The target is a polymerase beta nucleotidyltransferase domain-containing protein from Bacillota.

Target sequence: MTTQEYLMARKSKDWKFNRVVSNNAFKNVNRIHPLKQKMVAQIVDQAKKDQAVRRIIIFGSSTRYDCDITSDLDICIDWNQDCYDKEGVLKPFTKNMRQTISSVTKGNADVVDYAYLDGTVLKDSVEKGVLVYEHNI

Starting nanobody, numbered sequentially rather than by an antibody scheme: ELQLVESGGGLVQAGGSLTVSCAASGKKFSYYNLGWSRQAPGKERELVAVIVINGFTKYADTVKGRFTISRDNAKNTLYLQMNSLKPEDTAMYYCAAGTWTVVDFDYWGQGTQVTVSG

Modelled complex:
């Protein structure tokens, strides 16, 4: 593979990463950079326990080859509607998911709420992201 | 991570107006929900206003119709326009940021004093 072929493949959705966690750790594990796979697996494990989360989407550099050890984890949480009060604010029981993300990323996560993406520059990035968890109804 | 620095506080006559600003340094300012809280002497800290990443805003009942929160993502700056100020608005005003749509923010400024006389 030439350098130009490598650079083109790297920008393609067809690009897959080597696994450093089990294949069943989470959905689409091969589309998450190896540096982030273990922390994403831990976050998905918490989402399975608290049942407040509908979907988790990883976006940004964690889905590309330009991810390095200094890269933050860009993560979008799609909460169940029950998680919001009448004012549209997340209820306290979401704390376990928030604490897990902070702990496993050592505070180096950039978290966005899916419900508030319309009208932001982030929407396109999240729509091109990788679905790693979806709660079955 | 963000670092937040407030400015624009001062002494204002009752009925007057004042804008306080919060300059953020750090990456990905547009990912953060932002807010203003205030604390008067001998009182608990009170959330005043929140602006979400999509521009949705929410205000405490005590300031509705008088205060306006806004953000400029190009300048990494948060604003609070305060009109029709009352002596009861006297407080230290704190800028805050977080990635969650909850009242518990992760990053805080050191505050700017607003004093309303009369």
């Amino acid at each position: 593979m030439t350098t130009q072929e490598y650079l083109m493949a790297r920008k393609s959705k067809d690009w897959k990463f080597n696994r450093v966690v089990s294949n069943n750790a989470f959905k689409n594990v091969n589309r998450i950079h190896p540096l982030k796979q273990k922390m994403v697996a831990q976050i998905v494990d918490q989402a399975k326990k608290d049942q407040a989360v509908r979907r988790i989407i990883i976006f940004g550099s964690s889905t590309r080859y330009d991810c390095d050890i200094t890269s933050d984890l860009d993560i979008c949480i799609d909460w169940n509607q029950d998680c919001y009060d009448k004012e549209g604010v997340l209820k306290p029981f979401t704390k376990n998911m928030r604490q897990t993300i902070s702990s496993v990323t050592k505070g180096n996560a950039d978290v966005v709420d899916y419900a508030y993406l319309d009208g932001t520059v982030l929407k396109d990035s999240v729509e091109k992201g990788v679905l790693v968890y979806e709660h079955n109804i | 991570e963000l670092q937040l620095v407030e400015s624009g506080g001062g002494l204002v006559q009752a009925g007057g107006s004042l804008t306080v600003s919060c300059a953020a340094s750090g990456k990905k300012f547009s990912y953060y929900n932002l807010g203003w809280s205030r604390q008067a002497p001998g009182k608990e800290r009170e959330l005043v206003a929140v602006i979400v990443i999509n521009g949705f805003t929410k205000y405490a009942d005590t300031v509705k119709g008088r205060f306006t929160i806004s953000r400029d993502n190009a300048k990494n700056t948060l604003y609070l326009q305060m009109n029709s100020l009352k002596p009861e608005d006297t407080a230290m005003y704190y800028c805050a940021a977080g990635t969650w749509t909850v009242v518990d923010f992760d990053y805080w400024g050191q505050g700017t004093q607003v004093t309303v006389s009369g």

All structures and changes in binding described here are computational predictions, not experimental observations.

The first mutant combines Tyr31Phe, Val52Thr and Thr99Ser in the binder and scores level with the start, which remains the current lead. In CDR1, Tyr31 lies against target Phe59, Asp110, Val112 and Leu122 and hydrogen-bonds to Asp74, whereas Phe31, lacking the hydroxyl, keeps only Leu122. In CDR2, Thr52 meets target Tyr116 as valine does. In CDR3, Ser99 stays against target Val111 and adds a hydrogen bond to its backbone, so gains and losses may cancel.

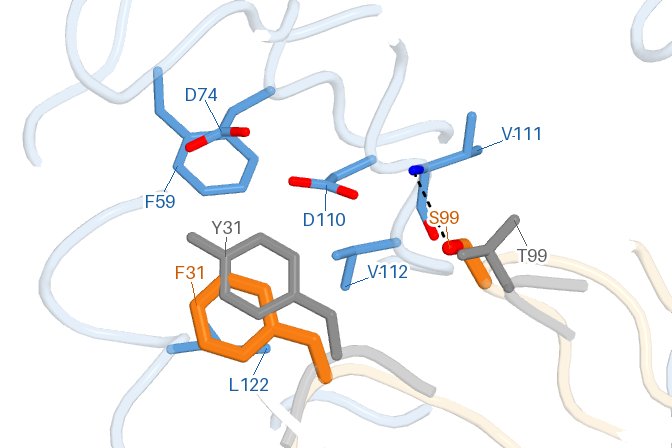
Tyr31Phe and Thr99Ser, with old side chains in gray, new ones in orange, and target Phe59, Asp74, Asp110, Val111, Val112 and Leu122 in blue. Each close-up shows one of several predicted models, with close polar atoms joined by dashes; the description keeps to bonds found in a majority of the models.

Val102Phe, in CDR3, is computed to be favorable, and this mutant becomes the current lead. Valine only grazes target Val89, while phenylalanine rests on the target loop residues Gly88, Val89 and Tyr116. The larger ring probably covers nonpolar surface that valine cannot reach.

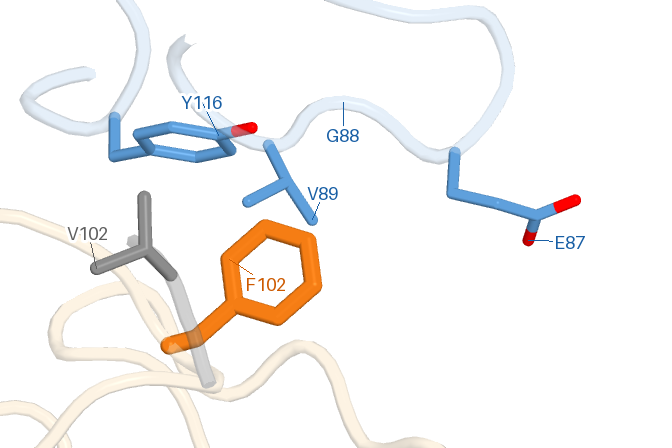
Val102Phe beside target Glu87, Gly88, Val89 and Tyr116, with the old binder overlaid on the new pose.

Asn54Gln, in CDR2, scores far below the current lead. The longer amide keeps its contact with target Tyr116 and also reaches Thr120, but other contacts shift. Binder Phe56 and Thr101 move onto Tyr116 as Ile53 leaves it, Val103 replaces Thr101 on target Leu90, and Tyr31 loses target Val112. The extra methylene may disturb the wider fit, though the contacts do not explain so large a penalty.

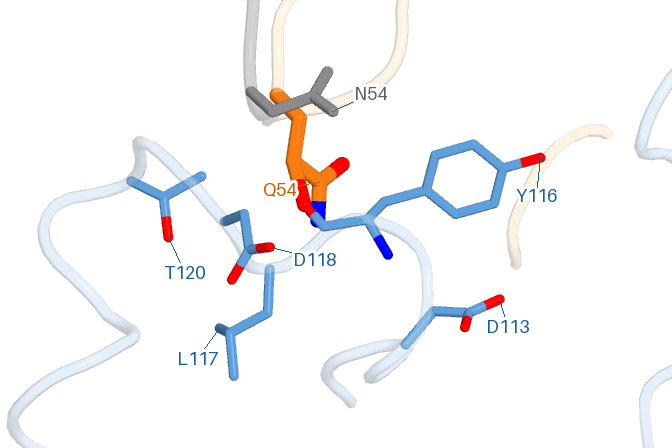
Asn54Gln with target Asp113, Tyr116, Leu117, Asp118 and Thr120.

Pairing Asn54Met with Val103Tyr is computed to be strongly unfavorable. In the current lead, Asn54 sits against target Tyr116 and CDR3 residue Val103 against target Val89. The mutant cannot be placed reliably on the target, so its contacts are unknown. Both replacements are larger, and either could crowd its site.

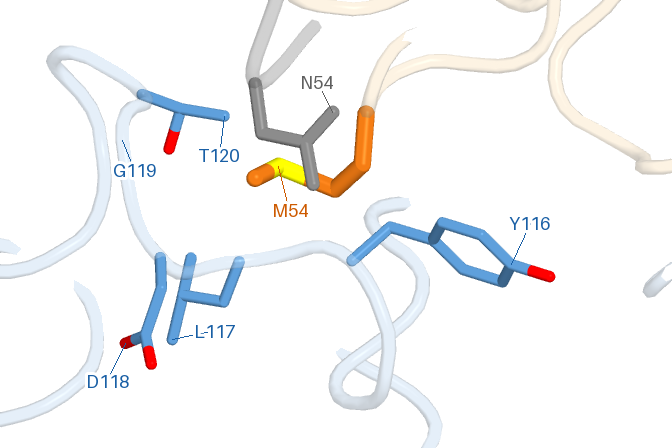
Asn54Met near the target stretch from Tyr116 to Thr120.

A mutant carrying Tyr31Phe and Thr101Arg scores far below the current lead and has no dependable bound structure. It removes the hydroxyl that bonds to target Asp74 and puts a long, charged side chain where CDR3 residue Thr101 touches target Val89 and Leu90. Since Phe31 is tolerated in the first mutant, arginine at this nonpolar patch is the likelier cause, although it is not tested alone.

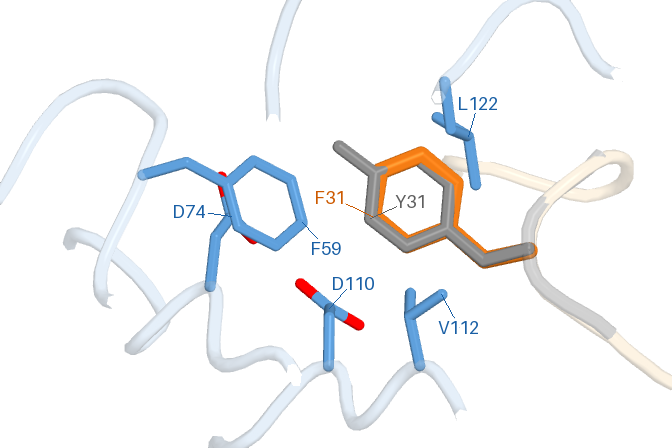
Tyr31Phe among target Phe59, Asp74, Asp110, Val112 and Leu122.

Together, Ile53Val, Thr99Asp and Phe102Pro are computed to be highly unfavorable, and no trustworthy pose emerges. Valine shortens a CDR2 side chain that touches target Tyr116. Aspartate brings negative charge to a position that skims target Val111, next to the acidic Asp110. Proline removes the ring lying on target Gly88, Val89 and Tyr116 and constrains the CDR3 backbone. Any of these could contribute.

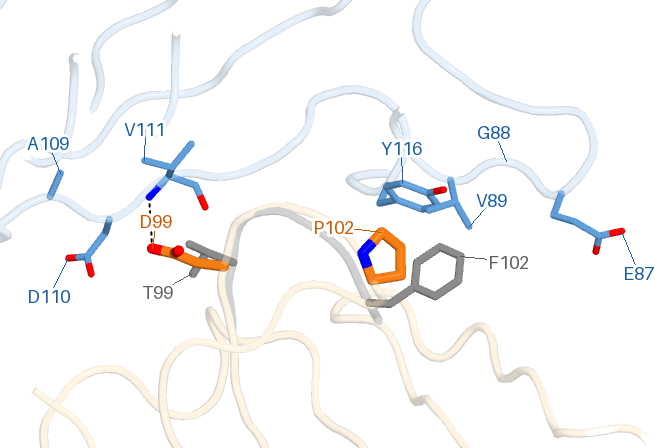
Phe102Pro and Thr99Asp with target Gly88, Val89, Asp110, Val111 and Tyr116.

The combination of Lys28His, Val52Phe and Val103Met scores below the current lead. In CDR1, Lys28 forms salt bridges with target Asp74 and Asp110, while the shorter, mostly neutral histidine merely touches Asp110. Phe52 stays on target Tyr116 and Met103 on target Val89, but binder Phe102 loses Gly88 and Val89. New hydrogen bonds, from binder Lys58 to the backbone of target Glu87 and from binder Thr101 to target Asp113, apparently do not compensate.

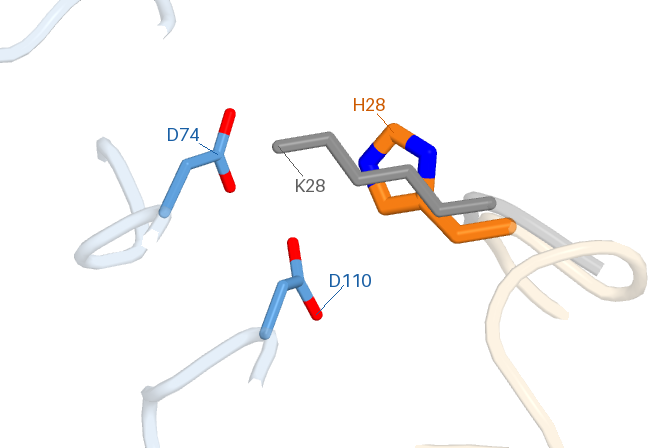
Lys28His beside target Asp74 and Asp110.

Lys28Ser with Ile53Phe is computed to be unfavorable. Ser28 makes no lasting contact with the target, so the salt bridges disappear again. Phe53 extends from target Tyr116 onto Val112, Thr120 and Leu122, and binder Asn54 gains a hydrogen bond to the Tyr116 backbone. The lost charge pairing plausibly outweighs this added packing, though the mutations are not tested separately.

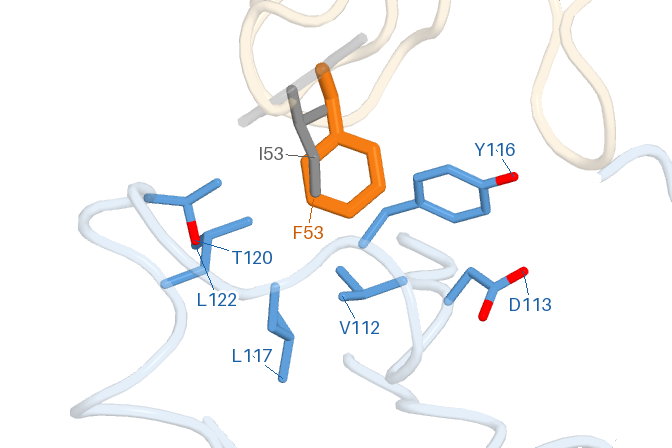
Ile53Phe with target Val112, Asp113, Tyr116, Leu117, Thr120 and Leu122.

On its own, Tyr31Ile scores below the current lead. Isoleucine retains only target Asp110, giving up Phe59, Val112, Leu122 and the hydrogen bond to Asp74. Hydrophobicity alone seems insufficient here, probably because a short, branched side chain cannot span the surface that a flat ring covers.

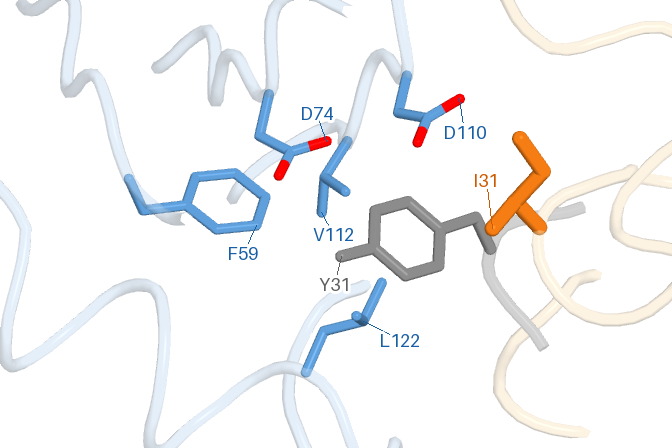
Tyr31Ile among target Phe59, Asp74, Asp110, Val112 and Leu122.

With Asn54Met, Trp100Glu and Asp104Tyr, the binder scores far below the current lead and cannot be positioned with confidence. In the lead's CDR3, Trp100 nestles against target Trp79, Arg98, Ile101 and Val111, where a helix meets strands, and Asp104 just brushes Arg98. Exchanging the broad indole for a carboxylate in this largely nonpolar site is likely costly. The mutant also changes the sensitive Asn54, however, so the blame cannot be assigned to one position.

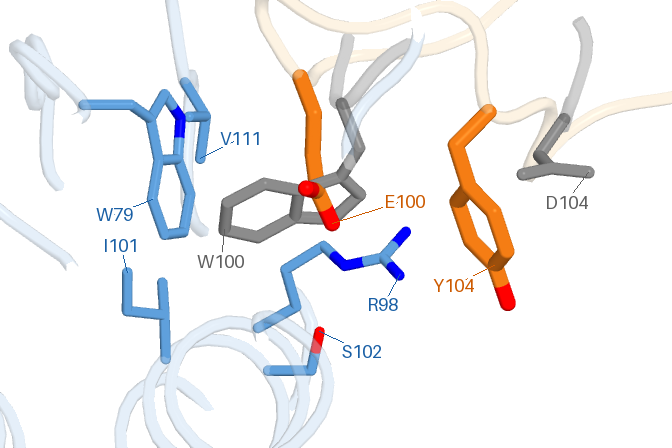
Trp100Glu and Asp104Tyr, overlaid on the earlier design's pose, with target Trp79, Arg98, Ile101, Ser102 and Val111.

Ser30Tyr plus Asp104Glu scores above the current lead, and both mutations are carried forward. In CDR1, Ser30 hardly reaches target Leu122, whereas tyrosine lies against Val121 and Leu122. Glu104, a methylene longer than aspartate, turns a marginal contact with target Arg98 into a salt bridge. Added reach may help at both sites, but their shares are unknown.

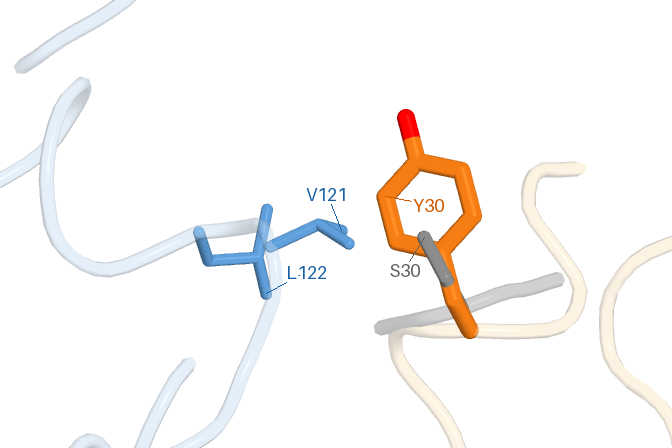
Ser30Tyr beside target Val121 and Leu122.

Lys58Val, in CDR2, is computed to be unfavorable relative to the new lead. Lysine forms a salt bridge with Glu87 in a target loop, while the short, uncharged valine has no persistent partner. This single mutation suggests that the charge pair contributes to predicted binding.

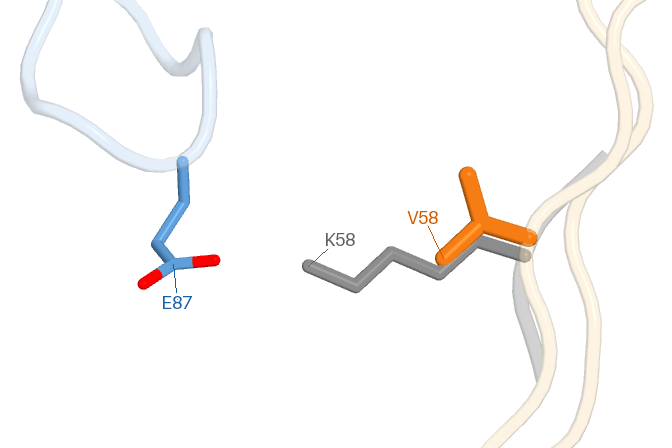
Lys58Val with target Glu87.

Introducing Lys27Tyr, Trp100Gln and Phe102Asn gives a mutant that scores far below the current lead, with no reliable placement on the target. Lys27, in CDR1, has no stable target contact in the lead. Trp100, by contrast, occupies the site around target Trp79 and Ile101, and Phe102 covers target Gly88, Val89 and Tyr116. Replacing both rings with smaller polar amides is the most plausible cause.

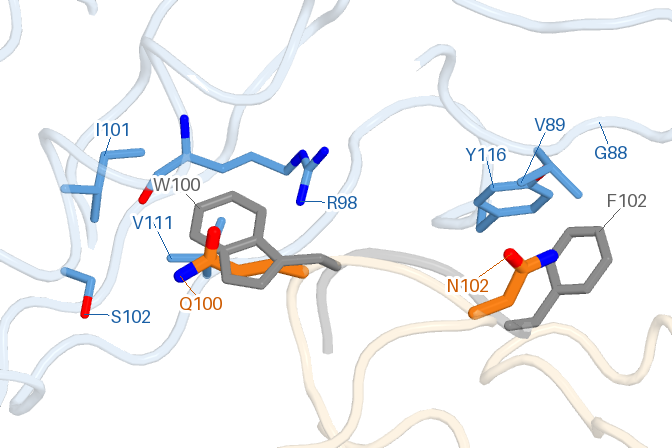
Trp100Gln and Phe102Asn with target Gly88, Val89, Arg98, Ile101, Val111 and Tyr116.

The set of Tyr31Phe, Val52Leu and Thr99Gln is computed to be favorable and passes into the current lead. Where Thr99 only skims target Val111, glutamine settles against it and hydrogen-bonds to the backbone of Ala109. Phe31 loses the bond to target Asp74 but keeps Phe59, Asp110 and Leu122, and trades Val112 for Val111. Leu52 remains on target Tyr116. Elsewhere, binder Lys27 gains a hydrogen bond to the backbone of target Gly107, and binder Phe102 leaves Tyr116. The first mutant alters the same positions without a gain, which hints that the longer Leu52 or Gln99 helps, although the surrounding sequence also differs.

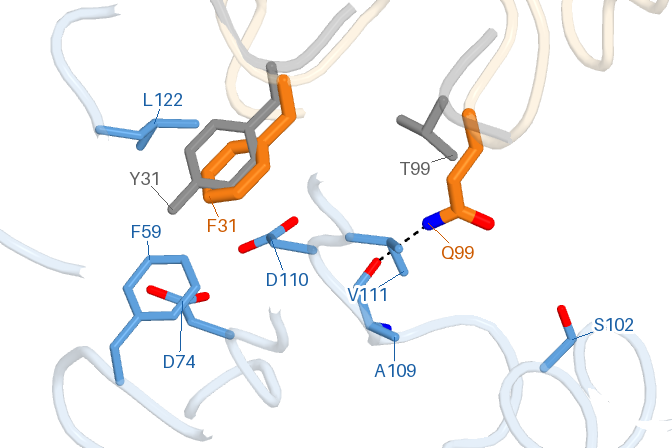
Tyr31Phe and Thr99Gln with target Phe59, Asp74, Ala109, Asp110, Val111 and Leu122.

Tyr30His combined with Phe31Met scores below the current lead. His30 holds target Leu122 but loses Val121, and Met31 keeps target Phe59, Asp110 and Leu122 but loses Val111. A smaller, more polar ring and a flexible chain probably cover this surface less well than the aromatic pair.

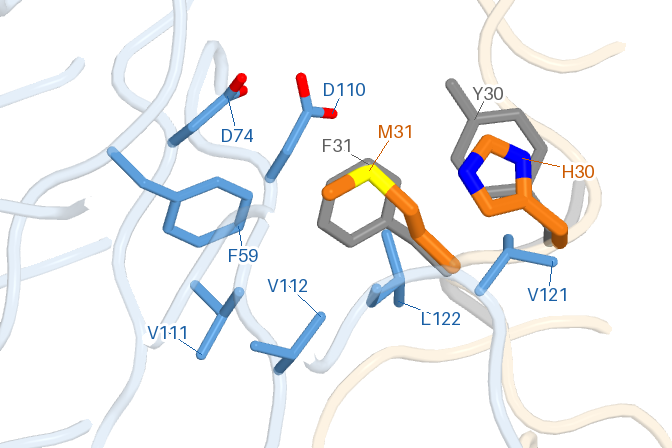
Phe31Met and Tyr30His with target Phe59, Asp110, Val111, Val121 and Leu122.

The best design overall carries Ser30Tyr, Tyr31Phe, Val52Leu, Thr99Gln, Val102Phe and Asp104Glu. It scores far above the start, and its interface is predicted with confidence.

Its sequence is: ELQLVESGGGLVQAGGSLTVSCAASGKKFYFYNLGWSRQAPGKERELVAVILINGFTKYADTVKGRFTISRDNAKNTLYLQMNSLKPEDTAMYYCAAGQWTFVEFDYWGQGTQVTVSG

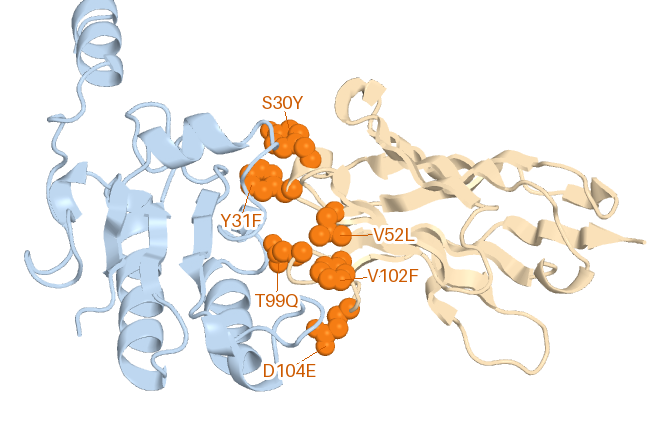
The final complex, with the target in pale blue, the binder in pale orange and side chains that differ from the start as orange spheres.

Against this target, the predictions favor aromatic packing supported by charge pairs. In CDR3, they favor Trp100 against target Trp79, Arg98, Ile101 and Val111, and Phe102 on target Gly88 and Val89, the only gain traced to a single mutation. In CDR1, they favor tyrosine or phenylalanine at position 31, facing target Phe59 and Leu122. The preferred charges are binder Lys28 for target Asp74 and Asp110, and binder Lys58 for target Glu87.

Other preferences rest on combined mutations: binder Tyr30 on target Val121 and Leu122, Glu104 reaching target Arg98, Leu52 on target Tyr116, and Gln99 bonding to the backbone of target Ala109.

The predictions argue against lengthening binder Asn54, removing the lysine at 28 or 58, or giving up the ring at 31. With less certainty, since these changes only appear in combinations, they also disfavor polar replacements for Trp100 or Phe102, proline at 102 and arginine at 101.